Biochemist: The target is the endoribonuclease YbeY from a Pseudobdellovibrionaceae bacterium: MQALVVNHSIVRINSKNIQNILDYIVKFLVQKKALKNVKKLRKSEVTLVFISAARMKAMNFKYREKNYATDILSFEPSSADSLGDLVLCPSVLKKQAKQNGHSLDYEILYMLIHGLLHLLGYDHENSLAAEKKMFGLQDRLFSQLTEAKINLHLTHVNRRRSQ

The starting nanobody, numbered sequentially along its chain, is: QVQLQESGGGLVQPGGSLRLSCAASGDVSGILAVGWYRQSPGKQRELVATIFASGSTYHVYSVKGRFTISRENAKNAWYLQMNSLKPEDTGVYYCHAMYYTDGDSWGQGTQVTVSS

Predicted structure:
């Protein structure tokens, strides 16, 4: 699976480390026999779009009728070569990371896992069994990735901020 | 900012088909998504379908399976194929460009009338 990163946010994104994380997730899902559509993963691209809160608010209003910036939106593909789009808002994720007591990089990692599983057909809204399966798989992936020897620096650290 | 021009509207009988076109002039590289919106008499403008720069699409439930948004990158053009048209599809159809940054562009609209 190839990640296409399109960054129109003020946060600088490390596309190489994102690609390495996606490669790990794919290998994990194949090894655990967690995937129904292995062919979908082998030929797919996923597009990761990083945008401002103003753009995310506009999109969330247009597609969900919600008048606030959300953390992530997902859009399904029109072609067999694409898994779809994940649209992320780093400023919302930064606020969530602070509230949750962890780094922006960890928040982005969690959202990537969550969004990818959604695009792969996992859904937590249809039943308690589907919810348990999806969140269980998210938690295992997150734990495995945070303990792996993979570089999880997904963003550049701003060392000049006092606030 | 781009200028958008719609074409392909007209009068059609129920069950008929139309293909709307939207052509852009100017630099399209900053466009995140192009959408079709429609406005029926006395109603607010509503989203119909969207195509993203990646090629991902979104169609509202009322047109899913009947309408198809597409693009032709070589011509900076976007299309809405409308099949199985119903009287409730009557309205002015607008092409809309959403940019990655702030700002949107709208076309002037093309009339679609579905009437026996």
């Amino acid at each position: 699976m190839q990640a296409l990163v399109v960054n129109h946010s003020i946060v600088r994104i490390n596309s190489k480390n994102i690609q390495n994380i996606l490669d790990y997730i794919v290998k994990f899902l194949v090894q655990k026999k967690a995937l129904k559509n292995v062919k979908k993963l082998r030929k797919s691209e996923v597009t990761l779009v990083f945008i401002s809160a103003a753009r995310m608010k506009a999109m969330n209003f247009k597609y969900r009728e919600k008048n606030y910036a959300t953390d992530i939106l997902s859009f399904e593909p029109s072609s067999a070569d694409s898994l779809g789009d994940l649209v992320l808002c780093p400023s919302v994720l930064k606020k969530q990371a602070k509230q949750n007591g962890h780094s922006l990089d960890y928040e982005i990692l969690y959202m990537l896992i969550h969004g990818l599983l959604h695009l792969l057909g996992y859904d937590h809204e249809n039943s308690l069994a589907a919810e348990k399966k999806m969140f269980g798989l998210q938690d295992r992936l997150f734990s495995q990735l945070t303990e792996a020897k993979i570089n999880l620096h997904l963003t550049h650290v701003n060392r000049r901020r006092s606030q | 900012q781009v200028q958008l021009q719609e074409s392909g509207g007209g009068l059609v009988q129920p069950g008929g088909s139309l293909r709307l076109s939207c052509a852009a002039s100017g630099d399209v590289s900053g466009i995140l998504a192009v959408g079709w919106y429609r406005q029926s008499p006395g109603k607010q403008r509503e989203l119909v379908a969207t195509i993203f720069a990646s090629g991902s699409t979104y169609h509202v439930y009322s047109v899913k399976g009947r309408f198809t948004i597409s693009r032709e990158n070589a011509k900076n053009a976007w299309y809405l194929q409308m099949n199985s048209l119903k009287p409730e599809d009557t309205g002015v159809y607008y092409c809309h460009a959403m940019y990655y940054t702030d700002g949107d562009s709208w076309g002037q609209g093309t009339q679609v009338t579905v009437s026996s």

Structural biologist: All structures and binding outcomes here are computed predictions, and none has been measured.

Biochemist: What does Leu32Met, in the binder's CDR1, do?

Structural biologist: Predicted affinity increases, so this variant becomes the reference. Both side chains rest against Met59 on a target helix. The longer, more flexible methionine may fit that hydrophobic surface more closely.

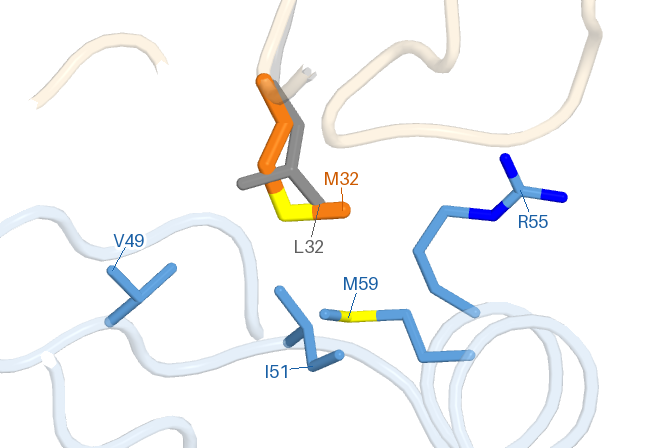
Leu32Met near target Val49, Ile51, Arg55 and Met59, with the old side chain gray, the new one orange and target residues blue. These views use one predicted model apiece and draw its polar contacts as dashes; the text counts only contacts that most of the models share.

Biochemist: What about Phe52Trp in CDR2 with Tyr100Met in CDR3?

Structural biologist: The pair is expected to hurt badly, and the reference stays. Binder Phe52 lies against target Met59, Tyr63 and Phe75, while binder Tyr100 covers target Val6, His8 and Val49. The variant has no reliable modelled pose. Tryptophan may be too bulky, or methionine may poorly replace a flat ring.

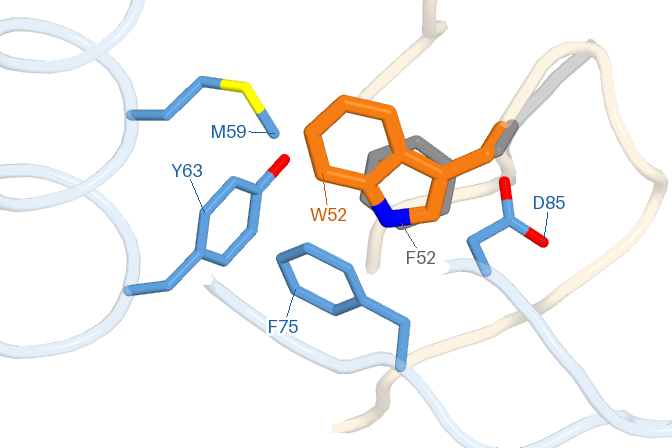
Phe52Trp overlaid on the reference pose, near target Met59, Tyr63, Phe75 and Asp85.

Biochemist: And Thr101Asp in CDR3?

Structural biologist: It is predicted to stabilize the complex and is carried forward. Like threonine, aspartate bonds through its backbone to target Arg55, but it adds a hydrogen bond to His8 in a target loop. A carboxylate is a good acceptor for histidine, which probably explains the gain.

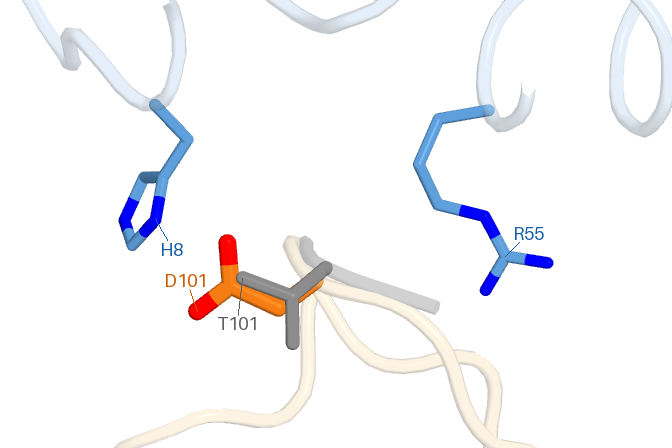
Thr101Asp with target His8 and Arg55.

Biochemist: How does Thr50Glu in CDR2 fare alongside Asp102Ser in CDR3?

Structural biologist: Together they are expected to enhance affinity, and both enter the reference. Glutamate preserves threonine's packing and hydrogen bond with target Tyr63 and adds a salt bridge to target Lys62. That lysine trades its bonds to binder His96 and Asp104 for contacts with binder Tyr37 and Leu47. Binder position 102 only grazes the target with either residue. The new charge pair is a plausible cause, but neither mutation is tested alone.

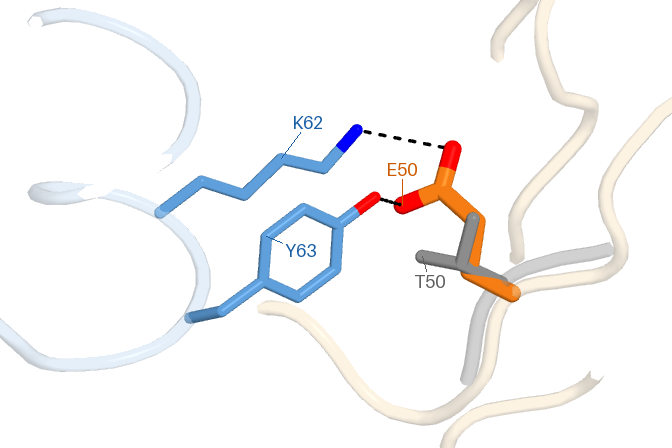
Thr50Glu with target Lys62 and Tyr63.

Biochemist: What happens with Phe52Leu in CDR2?

Structural biologist: Predicted affinity is essentially unchanged, so the reference keeps phenylalanine. Leucine still meets target Phe75 but touches Asp85 in place of Tyr63. Elsewhere, binder Met32 reaches target Ile51, while the hydrogen bonds from binder Tyr37 to target Lys62 and binder Asp101 to target Arg55 disappear. A smaller hydrophobic side chain apparently suffices.

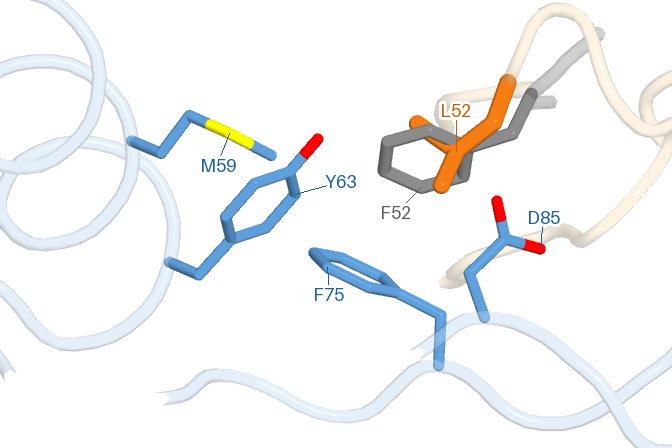
Phe52Leu near target Met59, Tyr63, Phe75 and Asp85.

Biochemist: And Ser56Asp in CDR2 with Tyr100Phe in CDR3?

Structural biologist: This variant is expected to reduce affinity and is set aside. Binder Ser56 hydrogen-bonds to target Asp85. Aspartate instead bonds to target Ser78 and Ser82, but puts its negative charge beside Asp85. Phenylalanine retains tyrosine's contacts with target Val6, His8 and Val49. Repulsion seems the likelier cause, though the missing tyrosine hydroxyl could contribute.

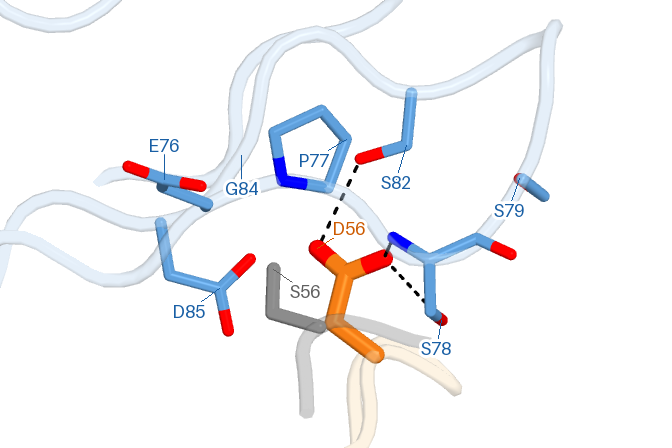
Ser56Asp near target Ser78, Ser82, Gly84 and Asp85.

Biochemist: What does Ser56Gly do at the same position?

Structural biologist: Predicted affinity decreases sharply, so serine stays. Glycine bonds to target Asp85 through its backbone, and binder Gly55 and Thr57 form backbone bonds with target Ser78 and Glu76. These contacts do not explain so large a drop. Losing the serine hydroxyl and loosening the loop may both be costly.

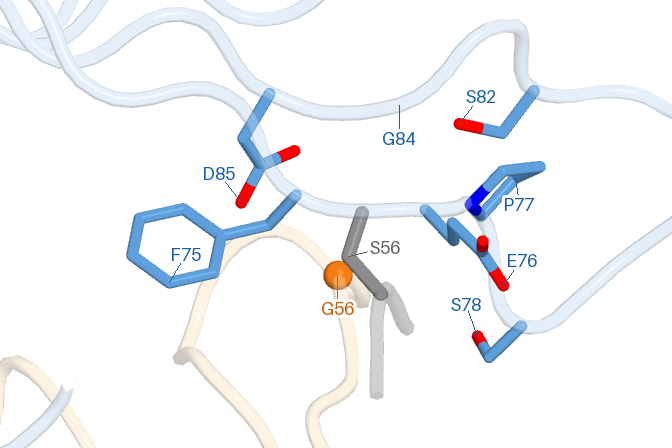
Ser56Gly near target Glu76, Ser78 and Asp85.

Biochemist: How about Met32Leu in CDR1 with Asp101Ser in CDR3?

Structural biologist: They are predicted to destabilize the complex, and neither is kept. In this reference, binder Met32 touches target Met59 and Val87, whereas leucine reaches only Met59. Serine retains the backbone bond to target Arg55 but loses aspartate's hydrogen bond and packing with target His8. Both losses fit the earlier single mutations, although their shares are unknown.

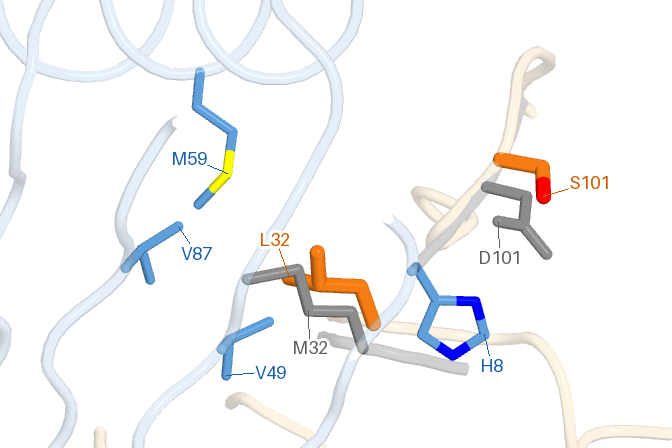
Met32Leu and Asp101Ser near target His8, Val49, Met59 and Val87.

Biochemist: And Ser56Lys in CDR2 with Asp101Trp in CDR3?

Structural biologist: A large loss of affinity is predicted, with no dependable placement of the binder, so the reference stands. The mutations remove the serine that bonds to target Asp85 and the aspartate that bonds to target His8. Lysine might seem a natural partner for Asp85, but either large replacement could crowd its site.

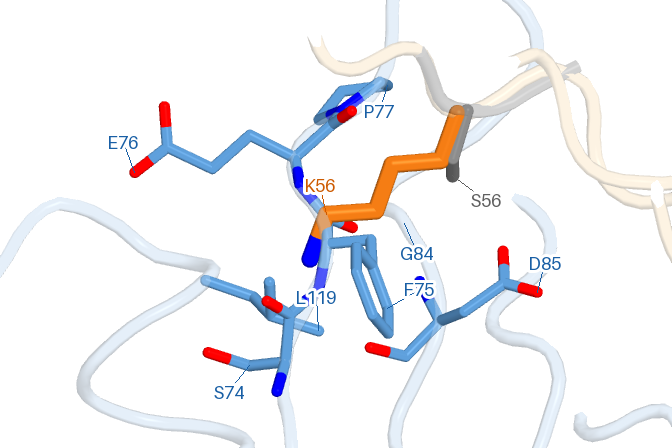
Ser56Lys overlaid on the reference pose, near target Phe75, Glu76, Gly84 and Asp85.

Biochemist: What comes of Phe52Leu with Ser56Gln, both in CDR2?

Structural biologist: This combination is expected to help and becomes the reference. Leucine holds the contact with target Phe75 while giving up Tyr63. Glutamine keeps serine's hydrogen bond to target Asp85, adds bonds to Ser82 and the Ser78 backbone, and lies along Phe75, Gly84 and Asp85. Binder Thr57 also takes over from Gly55 in bonding to target Ser78.

Since Phe52Leu alone makes little difference, glutamine probably supplies the gain. Its neutral amide can both donate and accept hydrogen bonds without repelling target Asp85.

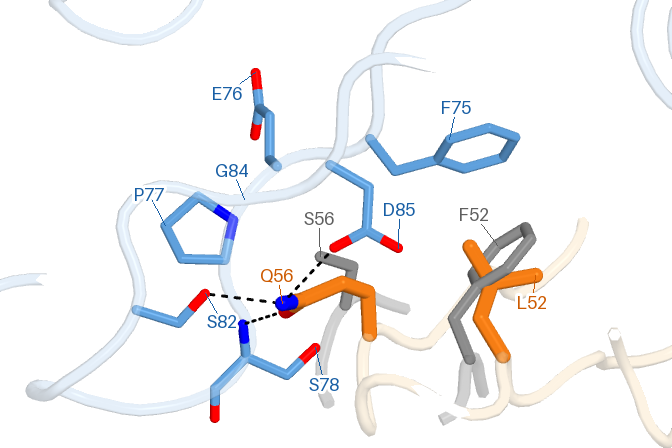
Phe52Leu and Ser56Gln near target Phe75, Ser78, Ser82, Gly84 and Asp85.

Biochemist: What about Met32Val in CDR1 with Tyr100Pro in CDR3?

Structural biologist: They are predicted to destabilize the complex severely and are dropped. Binder Met32 now spans target Ile51, Met59 and Val87, and binder Tyr100 still covers target Val6, His8 and Val49. The variant's pose is too uncertain to interpret. Valine may be too short, while proline removes the aromatic ring and could distort the loop.

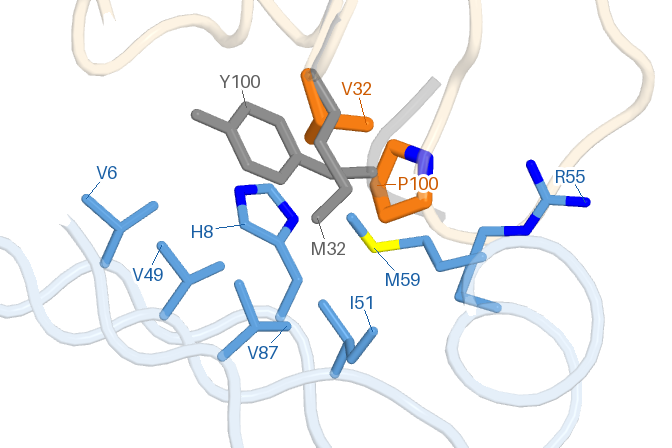
Met32Val and Tyr100Pro overlaid on the reference pose, near target Val6, His8, Val49, Ile51, Met59 and Val87.

Biochemist: And Gly55Lys in CDR2?

Structural biologist: Expected affinity stays about level, and glycine remains. Either residue only brushes target Ser78, so the lysine probably points into solvent, where its charge has little effect.

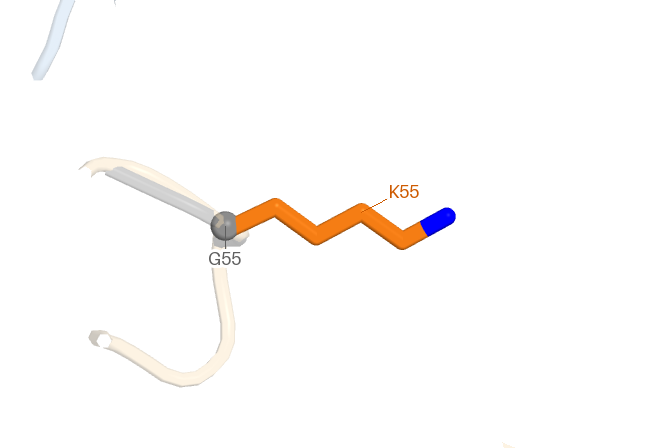
Gly55Lys, with no target residue close enough to be drawn.

Biochemist: What does Tyr99Leu in CDR3 do?

Structural biologist: It is expected to reduce affinity, so tyrosine is retained. Both residues bond to target Arg55 through the backbone, but with leucine, binder Gly103 loses its own backbone bond to that arginine. The tyrosine ring may help hold the loop in shape.

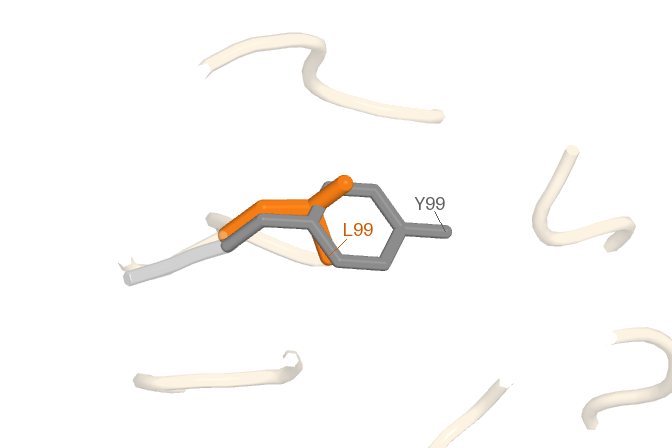
Tyr99Leu, with no target residue close enough to be drawn.

Biochemist: How does Tyr58Asn in CDR2 fare with Ser102Arg in CDR3?

Structural biologist: Predicted affinity falls steeply, leaving the reference unchanged. Binder Tyr58 leans on target Tyr63, and binder Ser102 sits at the fringe of target Arg55. No convincing pose emerges for the variant. Asparagine gives up aromatic packing and arginine could bring like charges together, so either might be responsible.

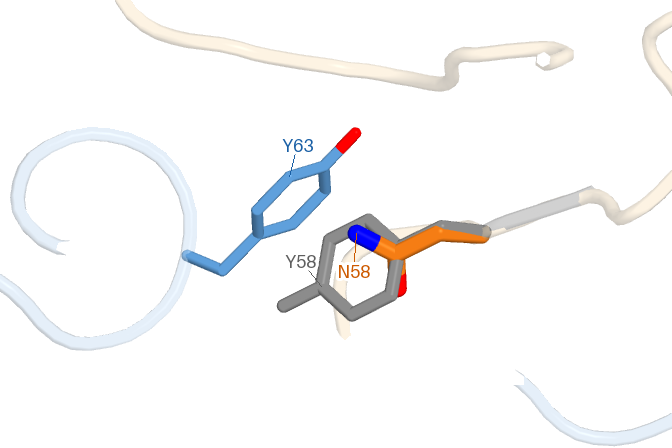
Tyr58Asn overlaid on the reference pose, near target Tyr63.

Biochemist: And Asp104Ile in CDR3?

Structural biologist: It is expected to hurt greatly and is not kept. Binder Asp104 has no consistent target contact in the reference, and the variant cannot be placed reliably, so contacts do not explain the loss. Aspartate may support the loop's shape or provide useful negative charge near target Arg55.

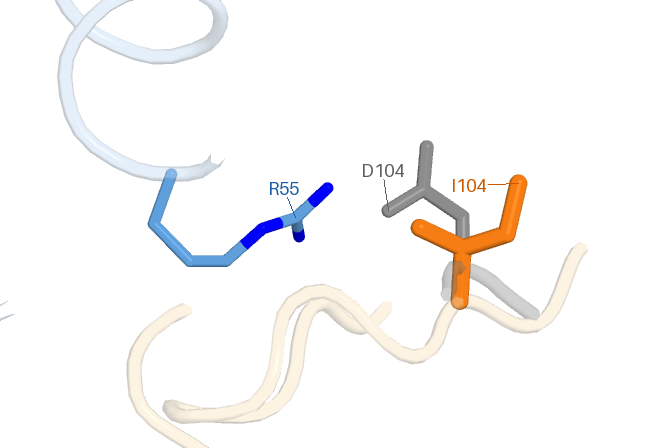
Asp104Ile overlaid on the reference pose, near target Arg55.

Biochemist: Which design comes out best overall?

Structural biologist: It carries Leu32Met, Thr50Glu, Phe52Leu, Ser56Gln, Thr101Asp and Asp102Ser. Its predicted affinity is far above that of the starting nanobody, and its interface is modelled with confidence.

Its sequence is: QVQLQESGGGLVQPGGSLRLSCAASGDVSGIMAVGWYRQSPGKQRELVAEILASGQTYHVYSVKGRFTISRENAKNAWYLQMNSLKPEDTGVYYCHAMYYDSGDSWGQGTQVTVSS

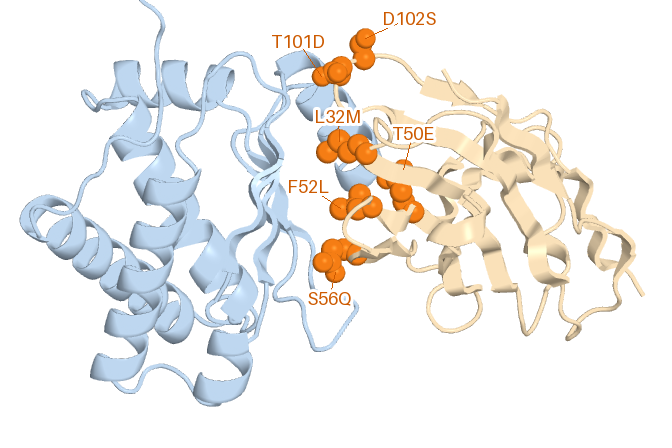
The whole final complex, with the target pale blue, the binder pale orange and the side chains that differ from the start as orange spheres.

Biochemist: What does this target want from a binder?

Structural biologist: The predictions favor hydrophobic coverage combined with well-matched polar partners. Binder Met32 gives flexible reach across target Ile51, Met59 and Val87, with binder Met98 against the same helix as Met59. Leucine or phenylalanine at binder position 52 meets target Phe75. The favored design also keeps aromatic rings at binder position 58, against target Tyr63, and at 100, over target Val6, His8 and Val49.

For polar contacts, the models favor acidic side chains at binder position 50, facing target Lys62 and Tyr63, and at 101, facing target His8. Binder position 56 prefers a neutral amide that bridges target Ser78, Ser82 and Asp85, while the CDR3 backbone holds target Arg55.

The predictions argue against glycine at binder position 56 and against replacing binder Tyr99 with leucine or Asp104 with isoleucine. More tentatively, since the evidence comes from paired mutations, they discourage charge at binder position 56, tryptophan at 52 or 101, a shorter side chain at 32, and loss of the rings at 58 and 100.